A minibinder for a carrier domain, substitution by substitution

The surface this binder covers is mostly helical: a strip of exposed hydrophobic side chains, bordered by loops and a few charged groups. It belongs to a carrier domain-containing protein from the Rhizobium/Agrobacterium group. The binder has 67 residues and meets it with three helices. All structures and binding effects here are computed, and none is measured.

Target sequence: MLDVRSIIRFSLEQSGLGPTRIAEVLAGSQMFGATGILNSLELVHFVARLSEELNIDVFTFMSDLDITSSTAFQSIDDLSRFIESKVNRAA

Starting binder: DERFKEVLKAIKSKKMVKKALKVVDMMIEQVRKRIAKEGSPEFEQALKDFEEAKEALEELLREFENA

Predicted starting complex, target first:
């Protein structure tokens, strides 16, 4: 069984985030946007890490993600739902 | 930006840099398309931010290729 929350935490750790910012994400803080925890480079690296950890190529991972309109980075719950949708379709 | 330097230090392989470049290229394209339809200060700033991230990644790639 895939533990999406643990994969997100591990990917954040591999992206170089410190424990305080990781804890804020895990508590539900907005991940990207005007008040988001991640800056643009951190987000790009995190997405690359996430696709690597999920073993889904970047193009497939990004196919339903439009950074200008997606809610995937509004909370860890929203990101978890996005990831679950990608894993179910890839399966 | 000091957080940019910390992120760049975390990227340990040429493979990961290339993967990150693919991600940023797709995000830039998405933002450019949105600006063409309905530009806004927020999307213009987002484009600038992603382009700066791409430049940092390209410089990092050159460092790996020169090693």
């Amino acid at each position: 069984m895939l533990d999406v929350r643990s994969i997100i935490r591990f990917s954040l750790e591999q992206s170089g985030l410190g424990p305080t910012r990781i804890a804020e994400v895990l508590a539900g803080s907005q991940m990207f946007g005007a008040t988001g925890i991640l800056n643009s480079l951190e987000l790009v690296h995190f997405v690359a890490r996430l696709s690597e950890e999920l073993n889904i190529d970047v193009f497939t991972f990004m196919s339903d993600l439009d950074i200008t309109s997606s809610t995937a980075f509004q909370s860890i719950d929203d990101l978890s739902r996005f990831i679950e949708s990608k894993v179910n379709r890839a399966a | 930006d000091e957080r940019f330097k910390e992120v760049l230090k975390a990227i340990k392989s040429k493979k990961m840099v290339k993967k990150a470049l693919k991600v940023v290229d797709m995000m830039i394209e998405q933002v450019r398309k949105r600006i063409a339809k309905e530009g806004s200060p927020e999307f213009e700033q987002a484009l600038k931010d992603f382009e700066e991230a791409k430049e940092a990644l390209e410089e990092l790639l050159r460092e790996f290729e020169n090693a």

Binder helix 2 runs across target V44, A48 and M62, while helices 1 and 3 gather around target L41. Every substitution is in the binder. Each mutant is built on and compared with the reference, the best design so far, and its substitutions carry forward only if it does better.

Problem: If we swap in L8F+R34K, does the binder hold the target any differently?

Solution: Not really; the predicted hold is about the same. In helix 1, phenylalanine meets target L41 as leucine does. In helix 2, lysine stays against target T68 but lacks arginine's hydrogen bonds to it. Binder A10 also gains target S15, so small gains and losses may cancel.

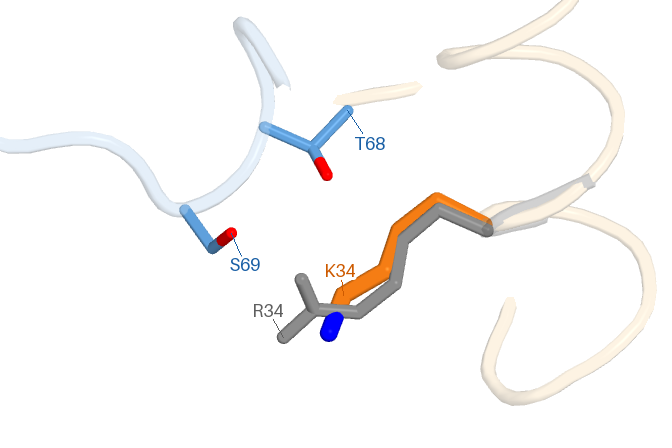
R34K beside target T68 and S69, with the old side chain gray, the new one orange and target residues blue. Dashes in these pictures mark polar contacts in a single prediction; a bond that most other predictions lack is treated as absent in the text.

Problem: What is the verdict on F43Y+L57W: tighter, looser or the same?

Solution: Looser, by prediction. Both positions lie in helix 3. Tyrosine keeps the contact with target T68, while tryptophan spreads from target L41 onto V44 and H45. Binder R3 loses its contacts, suggesting that added bulk displaces helix 1, though neither substitution is tested alone.

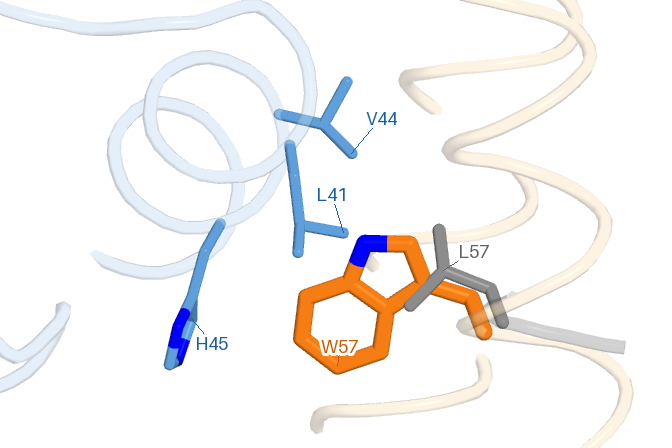
L57W with target L41, V44 and H45.

Problem: Is L8I+V23I predicted to bind less well than the reference?

Solution: No, comparable binding is expected. Isoleucine at 23, in helix 2, covers the same target residues as valine: V44, V47, A48 and V58. That patch apparently has room for another carbon. At 8, isoleucine only grazes target L41, which leucine contacts more fully.

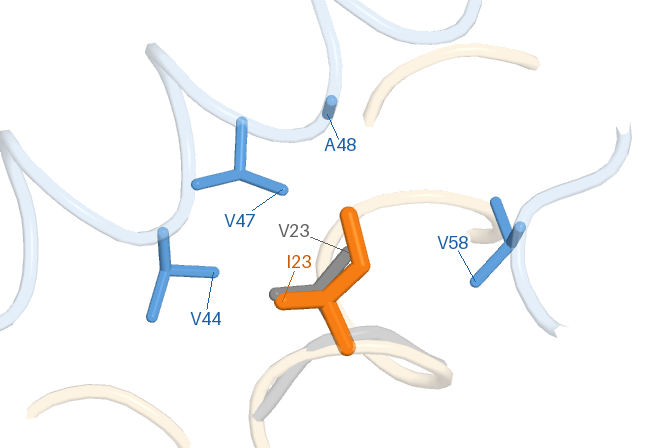
V23I with target V44, V47, A48 and V58.

Problem: Would ordering K19Y+M26Q give us a better binder?

Solution: No, the prediction is an equivalent one. In helix 2, tyrosine remains against target E52 and V58 but gives up lysine's salt bridge to E52 and its contact with A48. Glutamine, although more polar than methionine, still lies against target F59 and M62.

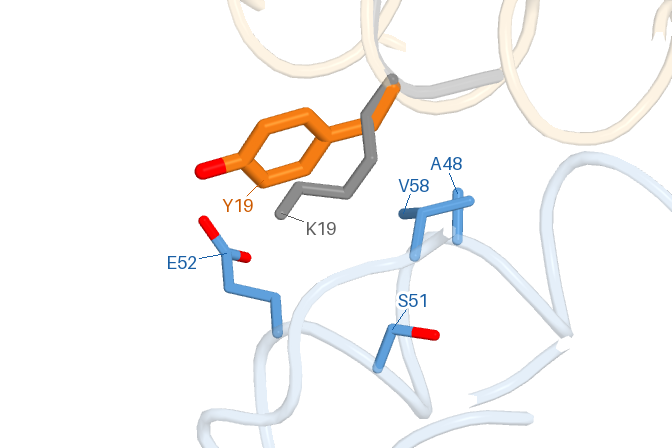
K19Y with target A48, S51, E52 and V58.

Problem: A10T+A53L and the reference are expected to bind about equally. True or false?

Solution: False; the mutant is predicted to bind worse. Threonine in helix 1 adds a hydrogen bond to target H45, and leucine in helix 3 reaches target V44 as well as L41. Yet binder R3 loses its contacts. Enlarging these alanines may change how the whole binder sits.

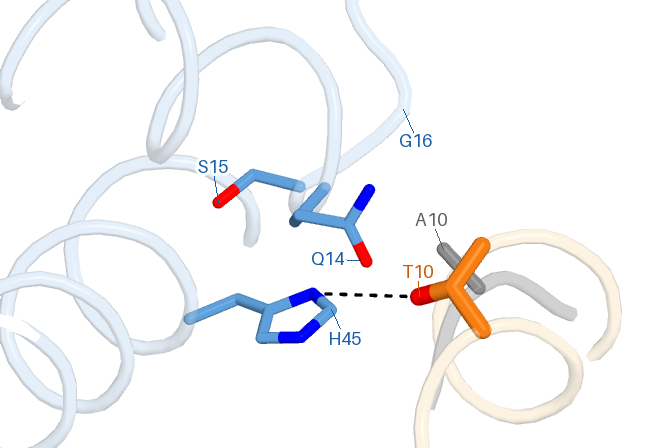
A10T with target Q14, S15, G16 and H45.

Problem: Does R3E+A46Y make the association less stable?

Solution: No, the modelled association becomes more stable, and this is the new reference. In helix 1, arginine bonds to target E42 and the I37 backbone but sits near the positive R21. Glutamate gives up both the bonds and the repulsion, just brushing target N39. In helix 3, tyrosine reaches target F32, where alanine has no steady contact. Charge relief, aromatic packing or both could explain the gain.

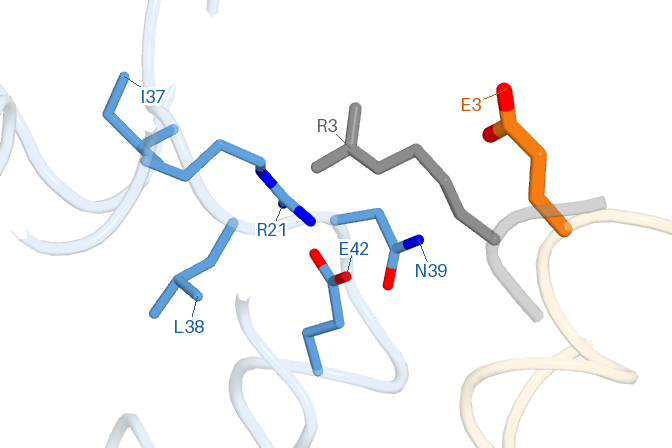
R3E with target R21, I37, L38, N39 and E42.

Problem: With D49G swapped in, does the binder hold on any differently?

Solution: Not really, according to the prediction. Glycine in helix 3 loses a backbone hydrogen bond to target S40. Binder Y46 gains target G33 and binder A10 bonds to target R49, which may compensate.

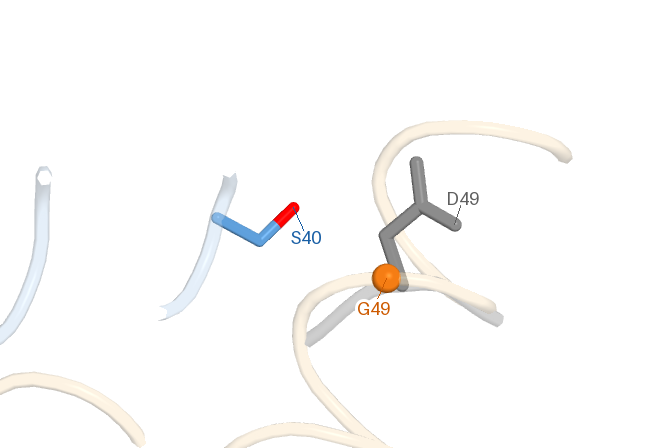
D49G beside target S40.

Problem: Is binding with K19P+L57R tighter, looser or the same?

Solution: Far looser, as computed. Proline removes the salt bridge to target E52 and probably distorts helix 2. Arginine bonds to the backbone of target L41 and touches V44, bringing charge into a hydrophobic cluster. Binder F4, V7 and L8 all lose target L41. Either substitution could be responsible.

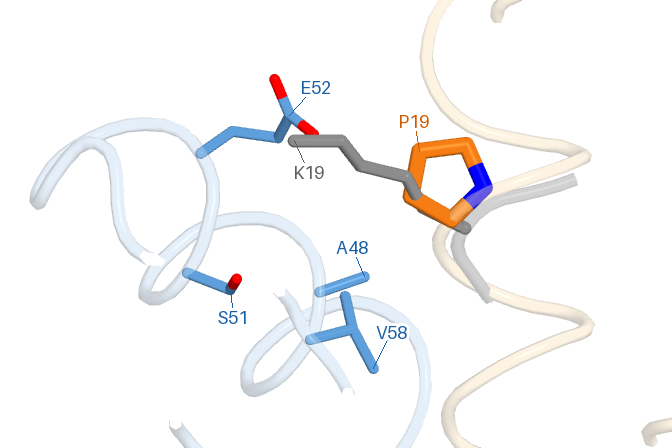
K19P with target A48, S51, E52 and V58.

Problem: Is F4Y+M26L expected to bind less well than the reference?

Solution: No, similar binding is predicted. Tyrosine in helix 1 keeps an aromatic ring against target L41, and leucine takes over methionine's hydrophobic contacts with target F59 and M62. Both largely preserve the existing chemistry.

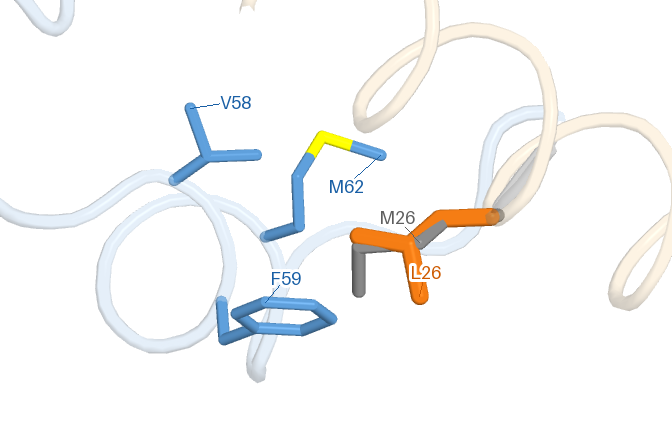
M26L with target V58, F59 and M62.

Problem: Would K19Q be a better binder to order?

Solution: No, it is predicted to be equivalent. Neutral glutamine loses the salt bridge to target E52 and only skims A48 and V58. This bridge appears dispensable, perhaps because it is exposed to water and binder K15 also pairs with target E52.

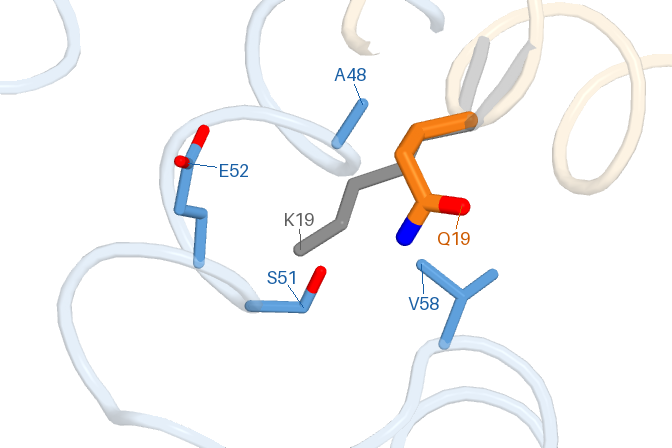
K19Q with target A48, S51, E52 and V58.

Problem: D1N+D49G is expected to bind about as well as the reference. True or false?

Solution: False; predicted binding improves, and both substitutions enter the reference. Glycine again loses the bond to target S40, while binder Y46 gains target G33 and binder F4 gains target N39. Since D49G alone makes little difference, D1N or the combination seems to matter. Each removes a negative charge, but position 1, at the chain's tip, has no steady target contact in either form, so the contacts leave the gain unexplained.

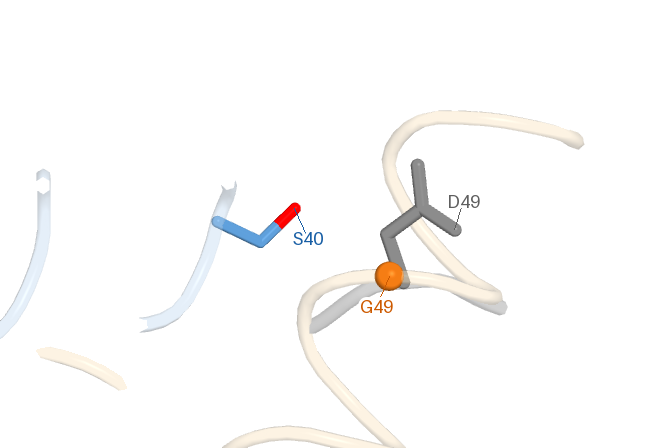
D49G next to target S40.

Problem: Does E6G destabilize the association?

Solution: No, the computed association is more stable, and E6G joins the reference. Glutamate at this helix 1 position has no steady contact, and glycine only brushes target G16. Binder V7 gains target S15, although binder M16 loses target H45. Removing the side chain may let the helix settle closer, or shedding its charge may help.

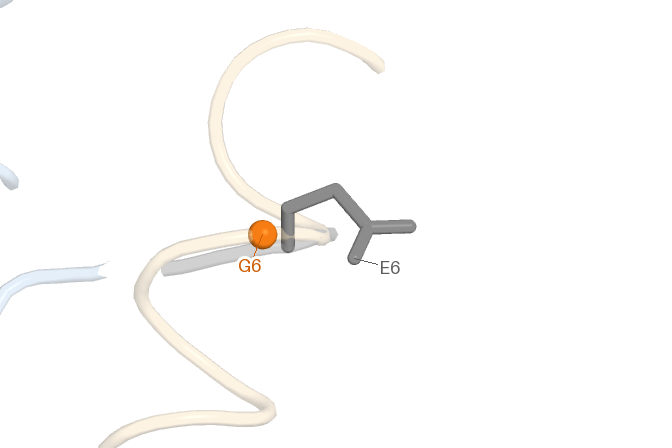
E6G, with no target residue close enough to be drawn.

Problem: If we swap in A10G+K15R, does the hold on the target change?

Solution: Yes, the binder is predicted to lose some hold. Arginine in helix 2 keeps lysine's salt bridge to target E52. Glycine loses alanine's contact with target S15, and binder V7 loses it too. A second glycine may loosen helix 1, but its effect is not isolated.

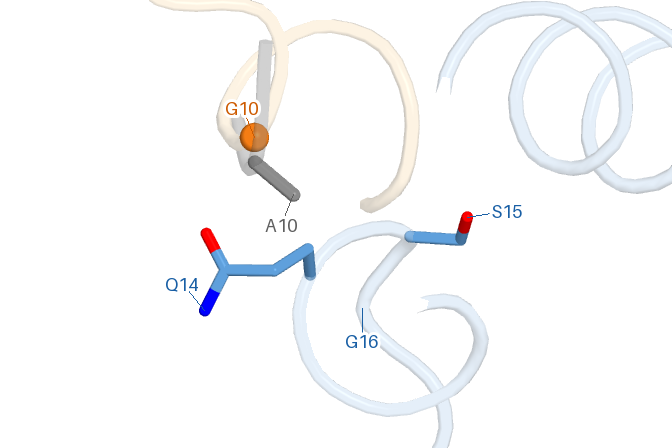
A10G with target Q14, S15 and G16.

Problem: What is the verdict on M26V: tighter, looser or the same?

Solution: About the same, by prediction. The shorter valine still reaches target F59 and M62. Glutamine and leucine keep those contacts too, so this position looks permissive.

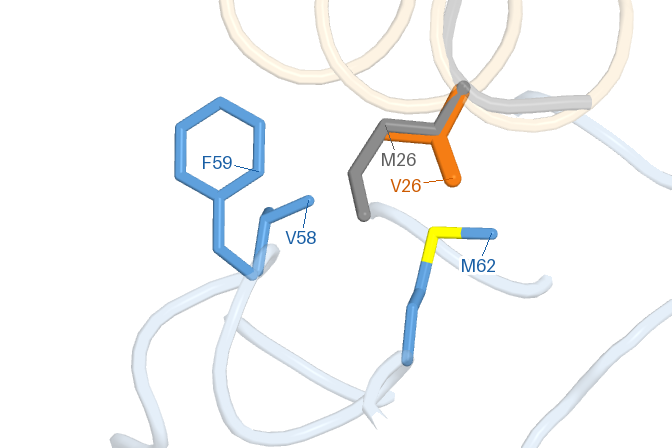
M26V with target V58, F59 and M62.

Problem: Is weaker binding predicted for G49D?

Solution: No, comparable binding is expected, so glycine stays. Restoring aspartate brings back the backbone hydrogen bond to target S40. The swap is now neutral in both directions, strengthening the inference that D1N matters in the earlier pair.

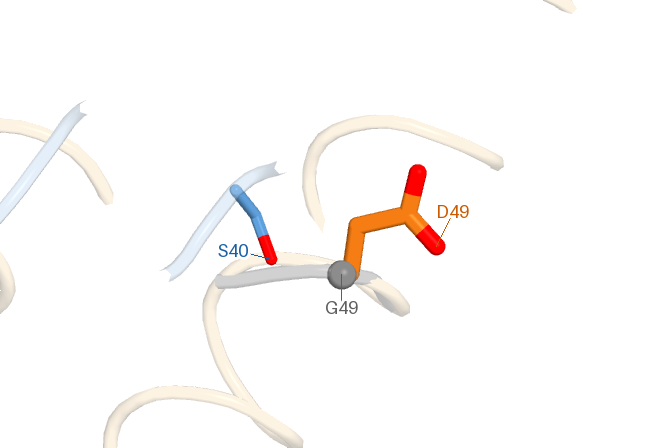
G49D beside target S40.

Problem: Would ordering F4M give us a better binder than we have now?

Solution: No, the prediction is a far worse one. Methionine still touches target L41 but loses N39. Along helix 1, binder E3 loses its backbone bond to target N39, and binder V7 loses target S15 and H45. A rigid ring, which tyrosine also supplies, may position this helix in a way a flexible chain cannot.

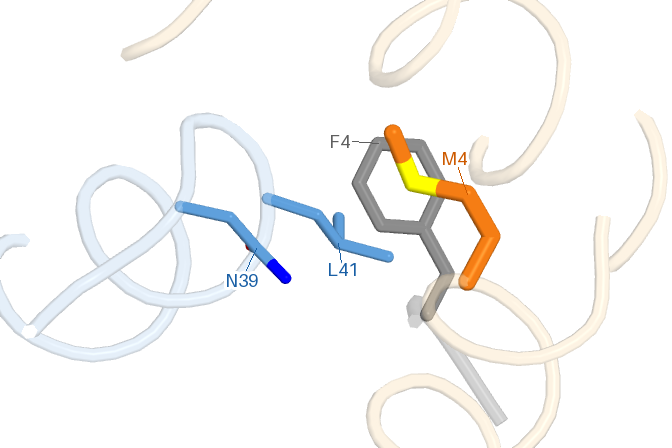
F4M with target N39 and L41.

Problem: R34W+A56V and the reference are predicted to bind about equally. True or false?

Solution: False; modelled binding is worse. Tryptophan rests against target T68 without arginine's hydrogen bond to its backbone, and valine in helix 3 grazes target L41 much as alanine does. Binder K19 loses target A48, and binder M27 loses target I67. The mutant carrying R34K tolerates losing that bond, so added bulk at either position is a likelier cause.

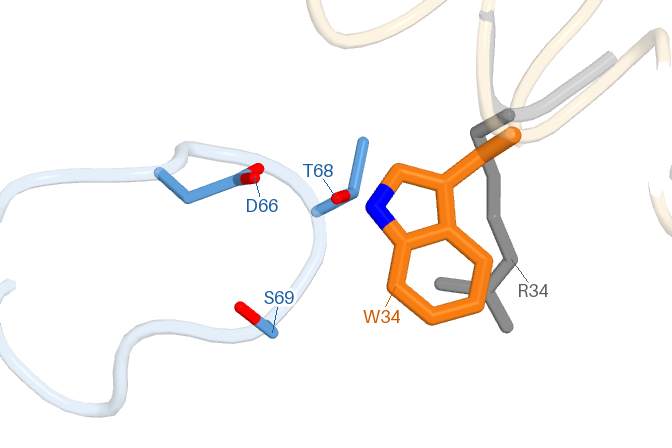
R34W with target D66, T68 and S69.

Problem: Does A20K make the complex less stable?

Solution: Yes, it is predicted to be far less stable. Alanine in helix 2 sits lightly over target V44 and A48, whereas lysine presses against V44 and H45. Despite some new contacts elsewhere, binder K15 loses its salt bridge to target E52, and binder M16 loses target A48. A long, charged side chain probably fits poorly in this confined spot.

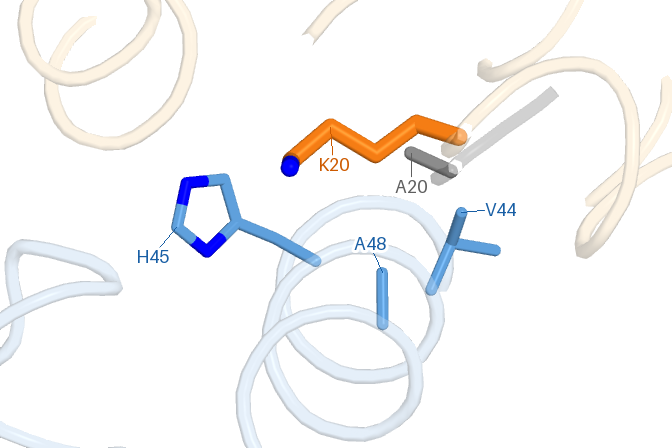
A20K with target V44, H45 and A48.

Problem: Does swapping in A10M+F50H change the binder's hold?

Solution: Not really; the predicted hold is much as before. Methionine contacts target Q14 in place of S15. In helix 3, histidine keeps target F32, S40 and I67, loses L43 and V44, and adds a hydrogen bond to S40. That bond and new contacts from binder M27, V31 and A53 may offset the lost packing.

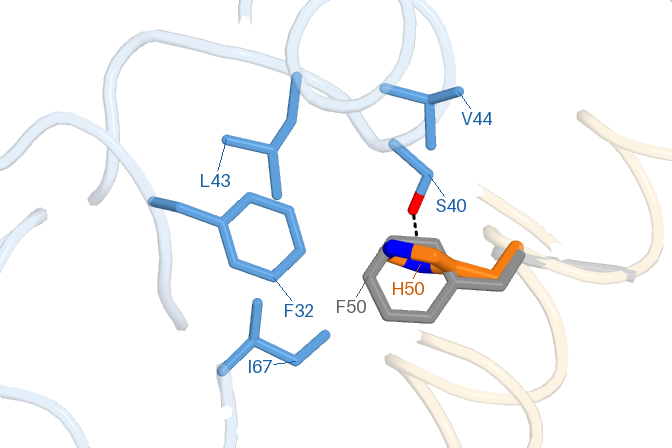
F50H with target F32, S40, L43, V44 and I67.

The best design overall carries D1N+R3E+E6G+A46Y+D49G. It is predicted to bind far better than the start, with a confidently modelled interface.

Final binder: NEEFKGVLKAIKSKKMVKKALKVVDMMIEQVRKRIAKEGSPEFEQYLKGFEEAKEALEELLREFENA

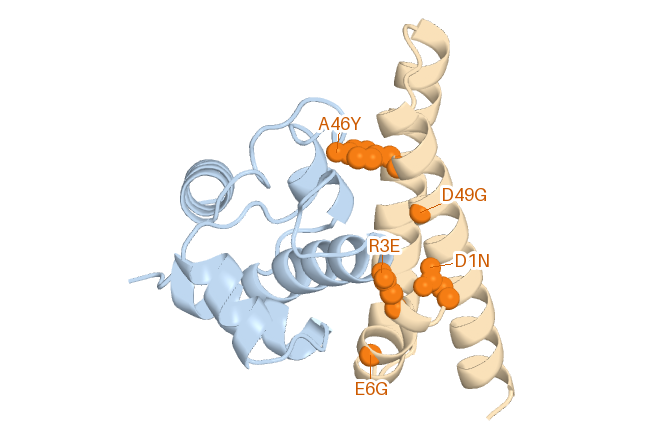
The final complex, with the target pale blue, the binder pale orange and side chains that differ from the start as orange spheres.

What does this target want? The predictions favor a hydrophobic collar around target L41, built from binder F4, V7, L8, A53 and L57, with an aromatic ring at 4. Binder V23, V24, M27 and F50 cover the neighboring hydrophobic strip, while Q30 and R34 hydrogen bond to the target loop from L65 to T68. Binder K15 pairs with target E52. There is latitude at binder positions 26 and 49, and the salt bridge from 19 appears optional.

At the edges, the predictions favor glycine at binder position 6, probably asparagine at 1, and glutamate at 3 together with a tyrosine at 46 that reaches target F32. They argue most directly against methionine at 4 and lysine at 20, where a small side chain seems to suit. Paired substitutions also caution against proline in helix 2 with charge at 57, and against F43Y+L57W, A10T+A53L, A10G+K15R and R34W+A56V. A larger side chain often adds contacts of its own, but on this surface it can cost others that appear to keep the helices seated.